The target is a carrier domain-containing protein from Amycolatopsis, possibly represented by just one domain.

Target sequence: MFRRRTKSVDGPVTEEYLRDWLTDQLAARLDLPVPEIDPDKDFESYGMDSRAGMQISGKLEKLLERRLSPAILYEHHSINELVDHLMNGGDDNG

Starting nanobody (numbered sequentially, not by an antibody scheme): DVQLVESGGGLVQPGGSLRLSCAASGDLSGVYSMGWYRQAPGKQRELVATIRLSGVAEYADSVKGRFTISRDNAKNTVYLQMNSLRPEDTAVYYCNALLIMPGLYLKDYWGQGTLVTVSS

This is the structural model for those sequences.
Amino acid sequence: MFRRRTKSVDGPVTEEYLRDWLTDQLAARLDLPVPEIDPDKDFESYGMDSRAGMQISGKLEKLLERRLSPAILYEHHSINELVDHLMNGGDDNG
Amino acid sequence: DVQLVESGGGLVQPGGSLRLSCAASGDLSGVYSMGWYRQAPGKQRELVATIRLSGVAEYADSVKGRFTISRDNAKNTVYLQMNSLRPEDTAVYYCNALLIMPGLYLKDYWGQGTLVTVSS
């Protein structure tokens, strides 16, 4: 279901926006079309190297305004698992 | 901050075409999407088209097949190609950027608008 906006949007990020953002980051790093990004597929299954993972985690740290475990993408294996952790879980030990 | 500057509006006959441009400047590191909204006299501002950083685009039903949104990432510029224009497309067109800000906060930025008039 597509979201329609008739007015400006200010406020907290919802899970859908963060999912989309992560999807776009992964698509860019892997040079894949967005439809080929499955939010339930493990990051490792894409063959993503550690450099791409560090770039994504670094951008997440900026957005969250806090440090993250360097292994966050290994601890939360997919876009959906990571988003659930970041929006509904506790802090990382980093 | 982000600044958005629209251009390309004008007067055109029904069936004609225009291309709108929106140049973005400032801190664009959190950009989620850019897009176009329009507001006709006496009406609420409505979505026309958006494009995510990845190139995924969405359109209002009223413009599908006639308008195409695109972006040039190198220039931080978004375009709206408007074909087969109709009098009901007459409106002020506003560029929008939606950013995810530090602290996981959504923020909209708006341009000042460019007038498109479609008149027989």

All structures and effects on binding described here were computed, not measured.

## Round 1: L53I/D108N

In the binder's CDR2, L53 only grazed target D24 and Q25. In CDR3, D108 lay against target V9, close to the like-charged D10. The double mutant was predicted to bind better and became the parent.

I53 settled against target D24, while N108 hydrogen-bonded to target S8 and D10, and the binder's K107 gained a salt bridge to D10. Replacing a carboxylate with a neutral amide plausibly relieved repulsion, although the two mutations were not tested separately.

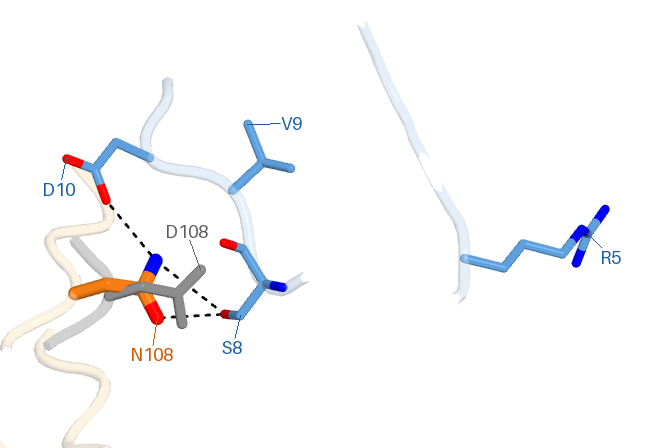
D108N near target S8, V9 and D10, with the old side chain in gray, the new one in orange and target residues in blue. Only one of the repeated predictions is pictured each time, with dashes for its possible hydrogen bonds; the text follows the consensus of the predictions, so the two can differ.

## Round 2: Y32W/R52E

Y32 in CDR1 contacted the target helix at Y17 and D20 and hydrogen-bonded to D20. R52 in CDR2 formed salt bridges with target D20 and D24. With both replaced, predicted affinity was essentially unchanged, and the parent was kept.

W32 also reached target K7 and W21 and hydrogen-bonded to D24. E52 lost the salt bridges and sat near the like-charged D24. Elsewhere, binder S33 and T50 engaged target R4, while the hydrogen bonds from binder S54 to D24 and N108 to S8 disappeared. Gains and losses may have cancelled.

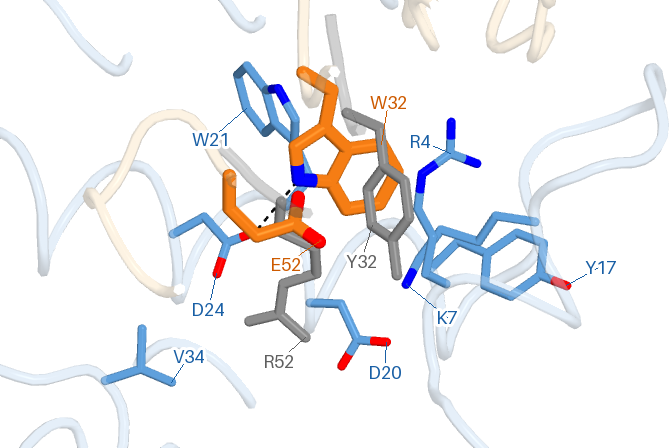
Y32W/R52E with target R4, K7, Y17, D20, W21 and D24.

## Round 3: P102Y

P102 in the binder's CDR3 rested against target E65. Tyrosine here weakened the modelled interaction and was not retained.

Y102 touched target K62 and L63 as well as E65, so the wider contact brought no benefit. Proline restricts the backbone and may have helped to hold the loop in a suitable shape.

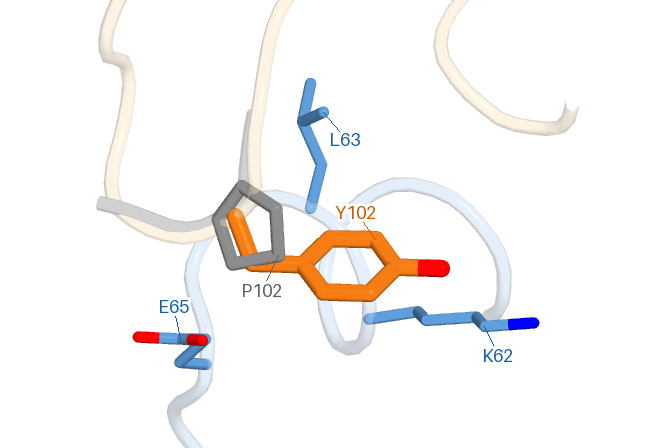
P102Y with target K62, L63 and E65.

## Round 4: Y32F

This mutation removed the hydroxyl from binder Y32, which lay against target Y17 and D20 and hydrogen-bonded to the latter. Predicted affinity increased, and the variant became the parent.

F32 kept both neighbours and added target W21. A nonpolar ring apparently suited the aromatic surface of Y17 and W21 well enough to outweigh the lost hydrogen bond. In the binder's framework, Y37 gained a hydrogen bond to target S8, and W110 came into contact with the same residue.

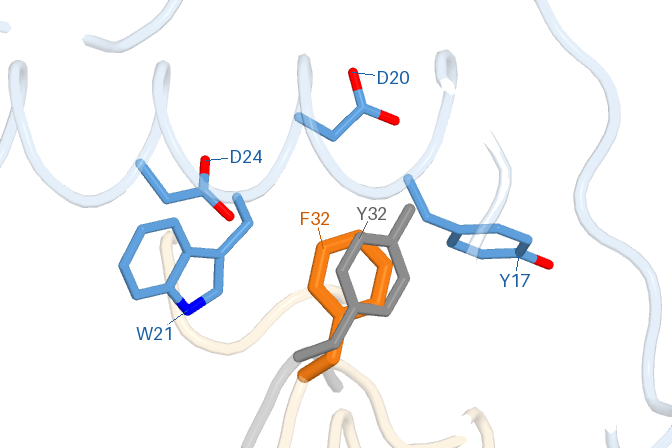
Y32F with target Y17, D20, W21 and D24.

## Round 5: T50Y/L106T

T50 in CDR2 had no persistent contact with the target. L106 in CDR3 lay against target V13 and Y17 and shared a main-chain hydrogen bond with G11. The pair was predicted to be harmful, so the parent stood.

Y50 found no steady partner either. T106 preserved the leucine's contacts and added a hydrogen bond to the target G11 backbone, while binder Y37 lost its bond to S8. A smaller, more polar residue may have covered V13 and Y17 less well, but an indirect effect of Y50 could not be excluded.

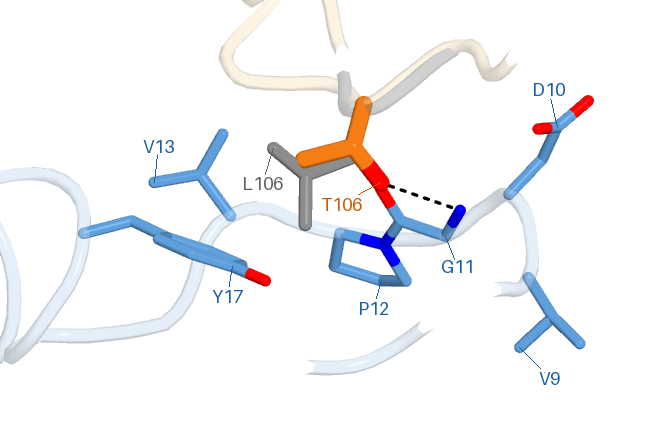
L106T with target G11, V13 and Y17.

## Round 6: I100W/M101L

In CDR3, I100 occupied a hydrophobic patch formed by target V13, W21 and L63, and M101 only brushed L63. The variant was predicted to bind much more weakly and was discarded.

W100 retained these partners and reached target L18, whereas L101 remained peripheral. The hydrogen bond between binder Y37 and target S8 was lost. The indole may have been too bulky for the patch, though its effect was not separated from that of M101L.

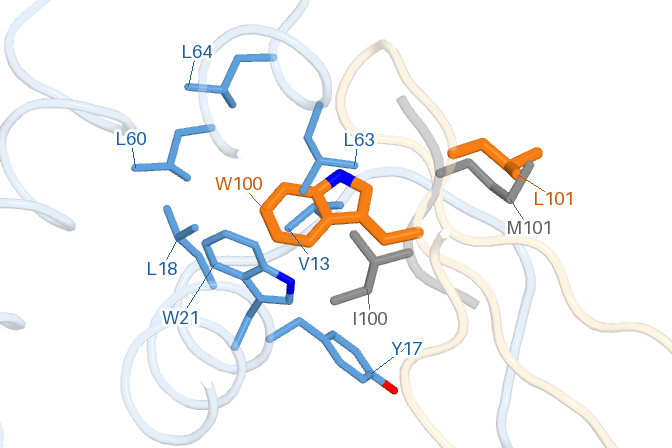
I100W/M101L with target V13, L18, W21 and L63.

## Round 7: R52G

In the current parent, binder R52 formed salt bridges with target D20 and D24 but also lay near the positively charged R4. Removing the side chain caused a large decrease in predicted affinity, and the mutation was rejected.

G52 made only marginal contact with target R5. More distant interactions shifted too: binder L98 left target Y17, and Y37 and N108 lost hydrogen bonds to S8. The salt bridges were probably worth more than any relief of repulsion from R4.

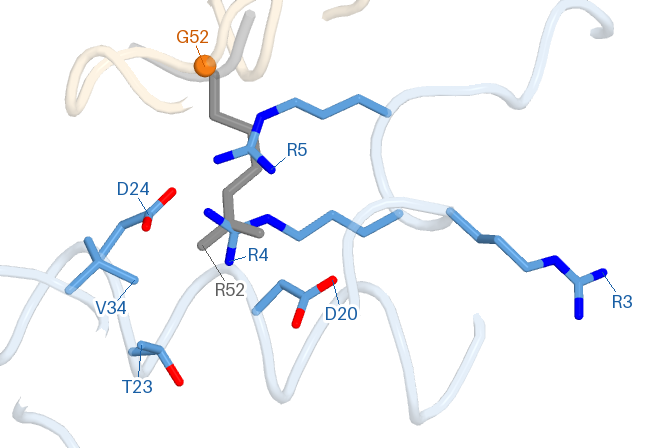
R52G with target R4, R5, D20 and D24.

## Round 8: R52T

The same binder arginine, paired with target D20 and D24, was next replaced by a small polar residue. The modelled interaction became much weaker, and R52 stayed.

T52 hydrogen-bonded to target D24, binder S54 shifted to touch A28, and binder Y37 lost contact with S8. A short, neutral side chain seemed a poor substitute for a long cation spanning the aspartates. R52E had been tolerated in round 2, but only alongside Y32W, whose added contacts may have compensated.

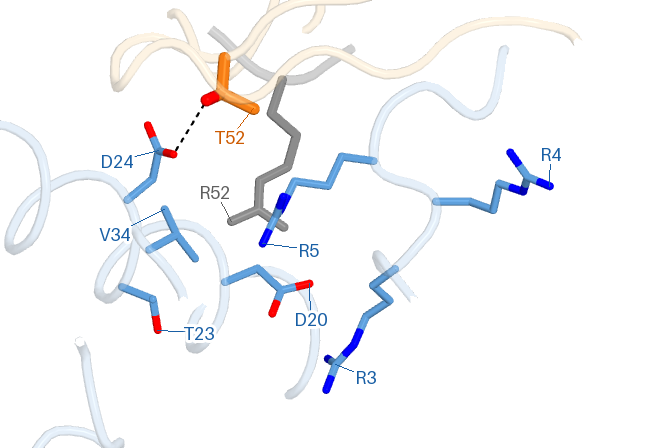
R52T with target D20, T23 and D24.

## Round 9: R52T/N108K

R52T, which removed the salt bridges to target D20 and D24, was combined with a lysine at binder position 108, where asparagine hydrogen-bonded to target S8, V9 and D10. This design was predicted to bind far worse than the parent and was dropped.

The model could not place the binder reliably, so no new contacts could be assigned. Because R52T alone had been strongly unfavorable, the result said little about lysine itself.

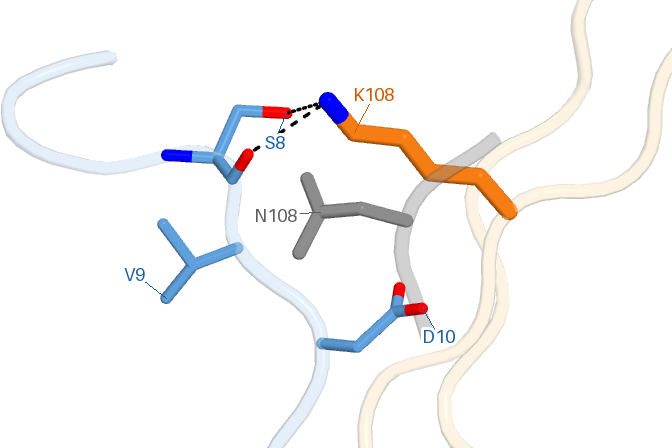
N108K with target S8, V9 and D10.

## Round 10: F32W

Binder F32, in contact with target Y17, D20 and W21, was enlarged to tryptophan, this time with R52 intact. Predicted affinity decreased, and phenylalanine was kept.

W32 extended to target D24, but binder I100 lost contact with V13 and Y37 lost its hydrogen bond to S8. The larger ring may have seated the rest of the binder less well than phenylalanine did.

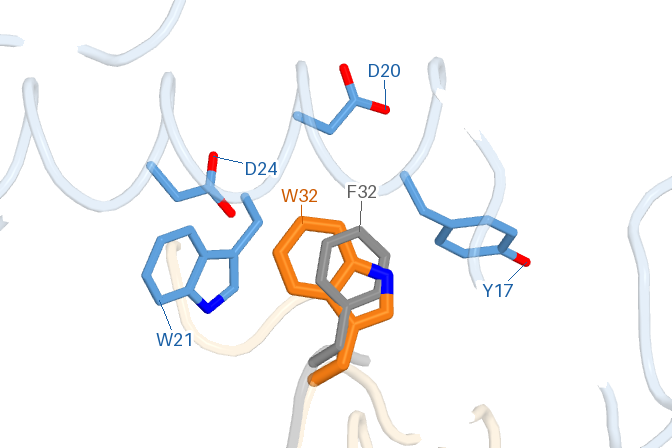
F32W with target Y17, D20, W21 and D24.

## Round 11: Y105D/L106Q

In CDR3, Y105 lay along target D10 and G11. Its neighbour L106 covered target V13 and Y17 and bonded to G11 through the backbone. Together the mutations were predicted to be very harmful, and neither was carried forward.

D105 retained only glancing contact with target G11, P12 and V13. Q106 kept the leucine's partners and added hydrogen bonds to the backbone of target V9 and T14, while binder Y37 and W110 lost interactions with S8. Loss of the aromatic ring, a negative charge near target D10 and a polar group on a hydrophobic surface could each have contributed.

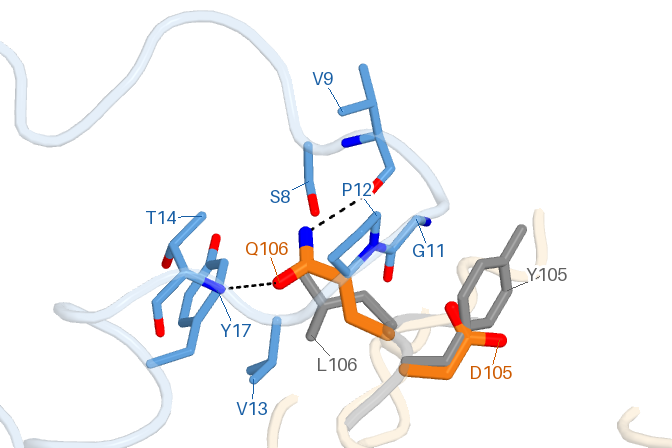
Y105D/L106Q with target V9, G11, P12, V13, T14 and Y17.

## Round 12: F32L/Y105R

Two binder aromatics were replaced: F32, which touched target Y17, D20 and W21, and Y105, which touched D10 and G11. Predicted affinity fell sharply, leaving the parent in place.

L32 kept target Y17 and W21 but no longer reached D20. R105 merely skimmed target G11, P12 and V13 and formed no salt bridge with D10. Flat rings probably fitted these surfaces better, although the loss could not be apportioned between the two sites.

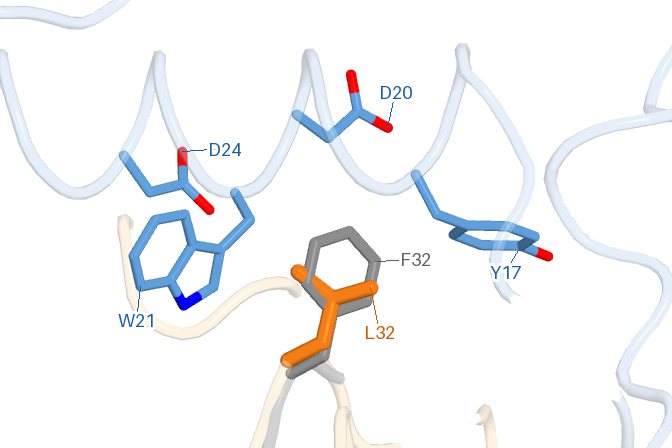
F32L with target Y17, D20 and W21.

## Round 13: G30S/S54P

G30 in CDR1 had no steady target contact, and S54 in CDR2 touched and hydrogen-bonded to target D24. The double mutant was predicted to bind more tightly and became the parent.

S30 likewise made no lasting contact. P54 gave up the hydrogen bond but lay against both target D24 and V34. Binder I100 lost contact with target V13, and L104 lost its main-chain bond to L63. Proline may have stiffened CDR2 while offering V34 a nonpolar surface, but a contribution from S30 remained possible.

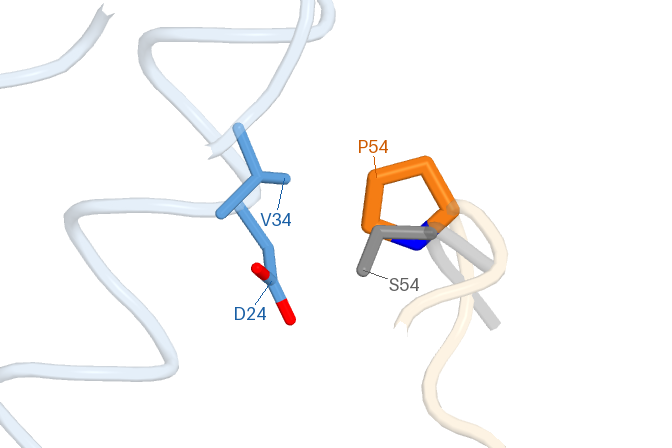
S54P with target D24 and V34.

## Round 14: T50A/L104V

Binder T50 still lacked a steady partner, whereas L104 in CDR3 nestled among target V13, L63 and L64 and shared a main-chain hydrogen bond with V13. The variant was predicted to bind worse and was set aside.

A50 made no regular contact, and V104 kept all the leucine's partners. Binder P54 lost contact with target D24, and binder K64 approached the like-charged target R3. Valine may have filled the hydrophobic site less completely, though T50A was a confounding change.

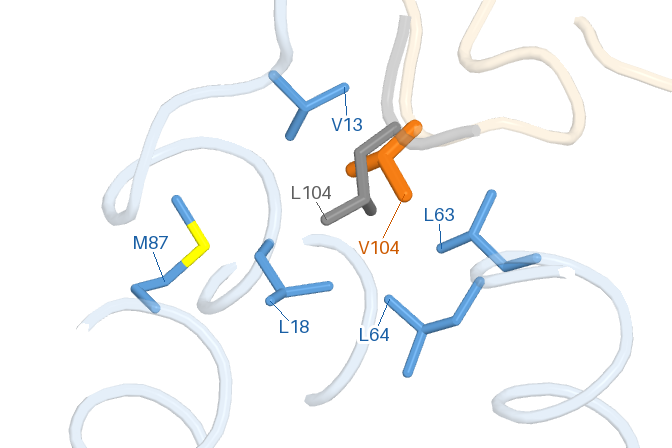
L104V with target V13, L63 and L64.

## Round 15: L104I

Binder L104, set against target V13, L63 and L64, was exchanged for its isomer alone. The modelled interaction weakened, so leucine remained.

I104 had the same partners and the same backbone bond to target V13, so the contacts did not explain the result. Isoleucine and valine both branch at the beta carbon, which may suit this site less well than the shape of leucine.

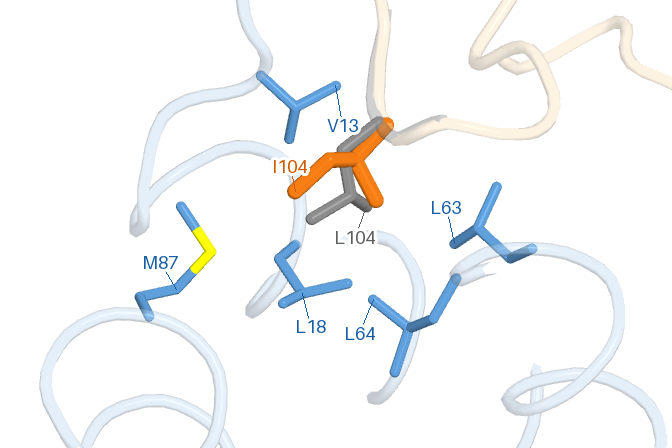
L104I with target V13, L63 and L64.

## Round 16: P54S/M101P

Binder P54, which touched target D24 and V34, was returned to serine, and M101, at the fringe of target L63, became proline. The combination was predicted to bind more weakly and was not adopted.

S54 regained its hydrogen bond to target D24 but lost V34. P101 stayed peripheral, and binder Y105 gained contact with target P12. The result was consistent with a preference for proline at 54, but P101 might also have strained CDR3.

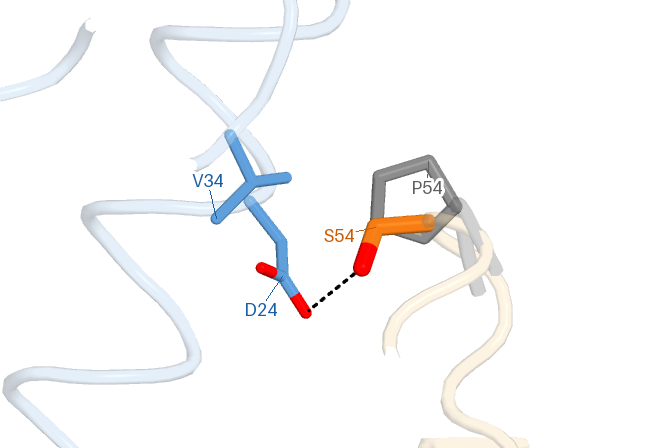
P54S with target D24 and V34.

## Final design and target preferences

The best design was the parent from round 13, carrying G30S/Y32F/L53I/S54P/D108N. It was predicted to bind far better than the starting nanobody, with a confidently modelled interface.

Final sequence: DVQLVESGGGLVQPGGSLRLSCAASGDLSSVFSMGWYRQAPGKQRELVATIRIPGVAEYADSVKGRFTISRDNAKNTVYLQMNSLRPEDTAVYYCNALLIMPGLYLKNYWGQGTLVTVSS

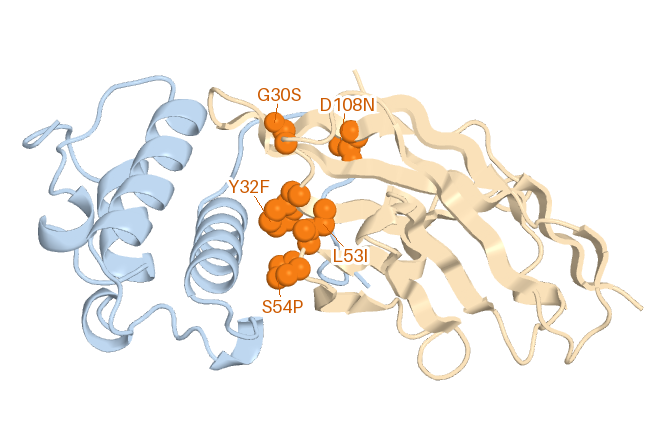
The final complex, with the target in pale blue, the binder in pale orange and side chains that differ from the start as orange spheres.

Along the target helix, the predictions favored phenylalanine at binder position 32, against Y17 and W21, and arginine at 52, bridging D20 and D24. They also favored the design with proline at 54, which joined binder V56 against target V34, although that mutation was never isolated.

In CDR3, the predictions favored aliphatic I100, L104 and L106 over the hydrophobic surface of target V13, Y17, W21, L63 and L64, with P102 beside E65. Backbone hydrogen bonds from binder G103, L104 and L106 to target L63, V13 and G11 anchored this loop. Around target S8 to G11, the preferred design had aromatic Y105, cationic K107 and neutral, hydrogen-bonding N108.

The clearest things to avoid were a small neutral residue at binder position 52, tryptophan in place of F32, tyrosine at 102 and beta branching at 104. Evidence from paired mutations also argued against bulk at 100, charge at 105, polarity at 106 and an acid at 108 facing target D10. Extra contacts or hydrogen bonds alone often failed to raise predicted affinity, and side-chain shape and charge appeared to matter more.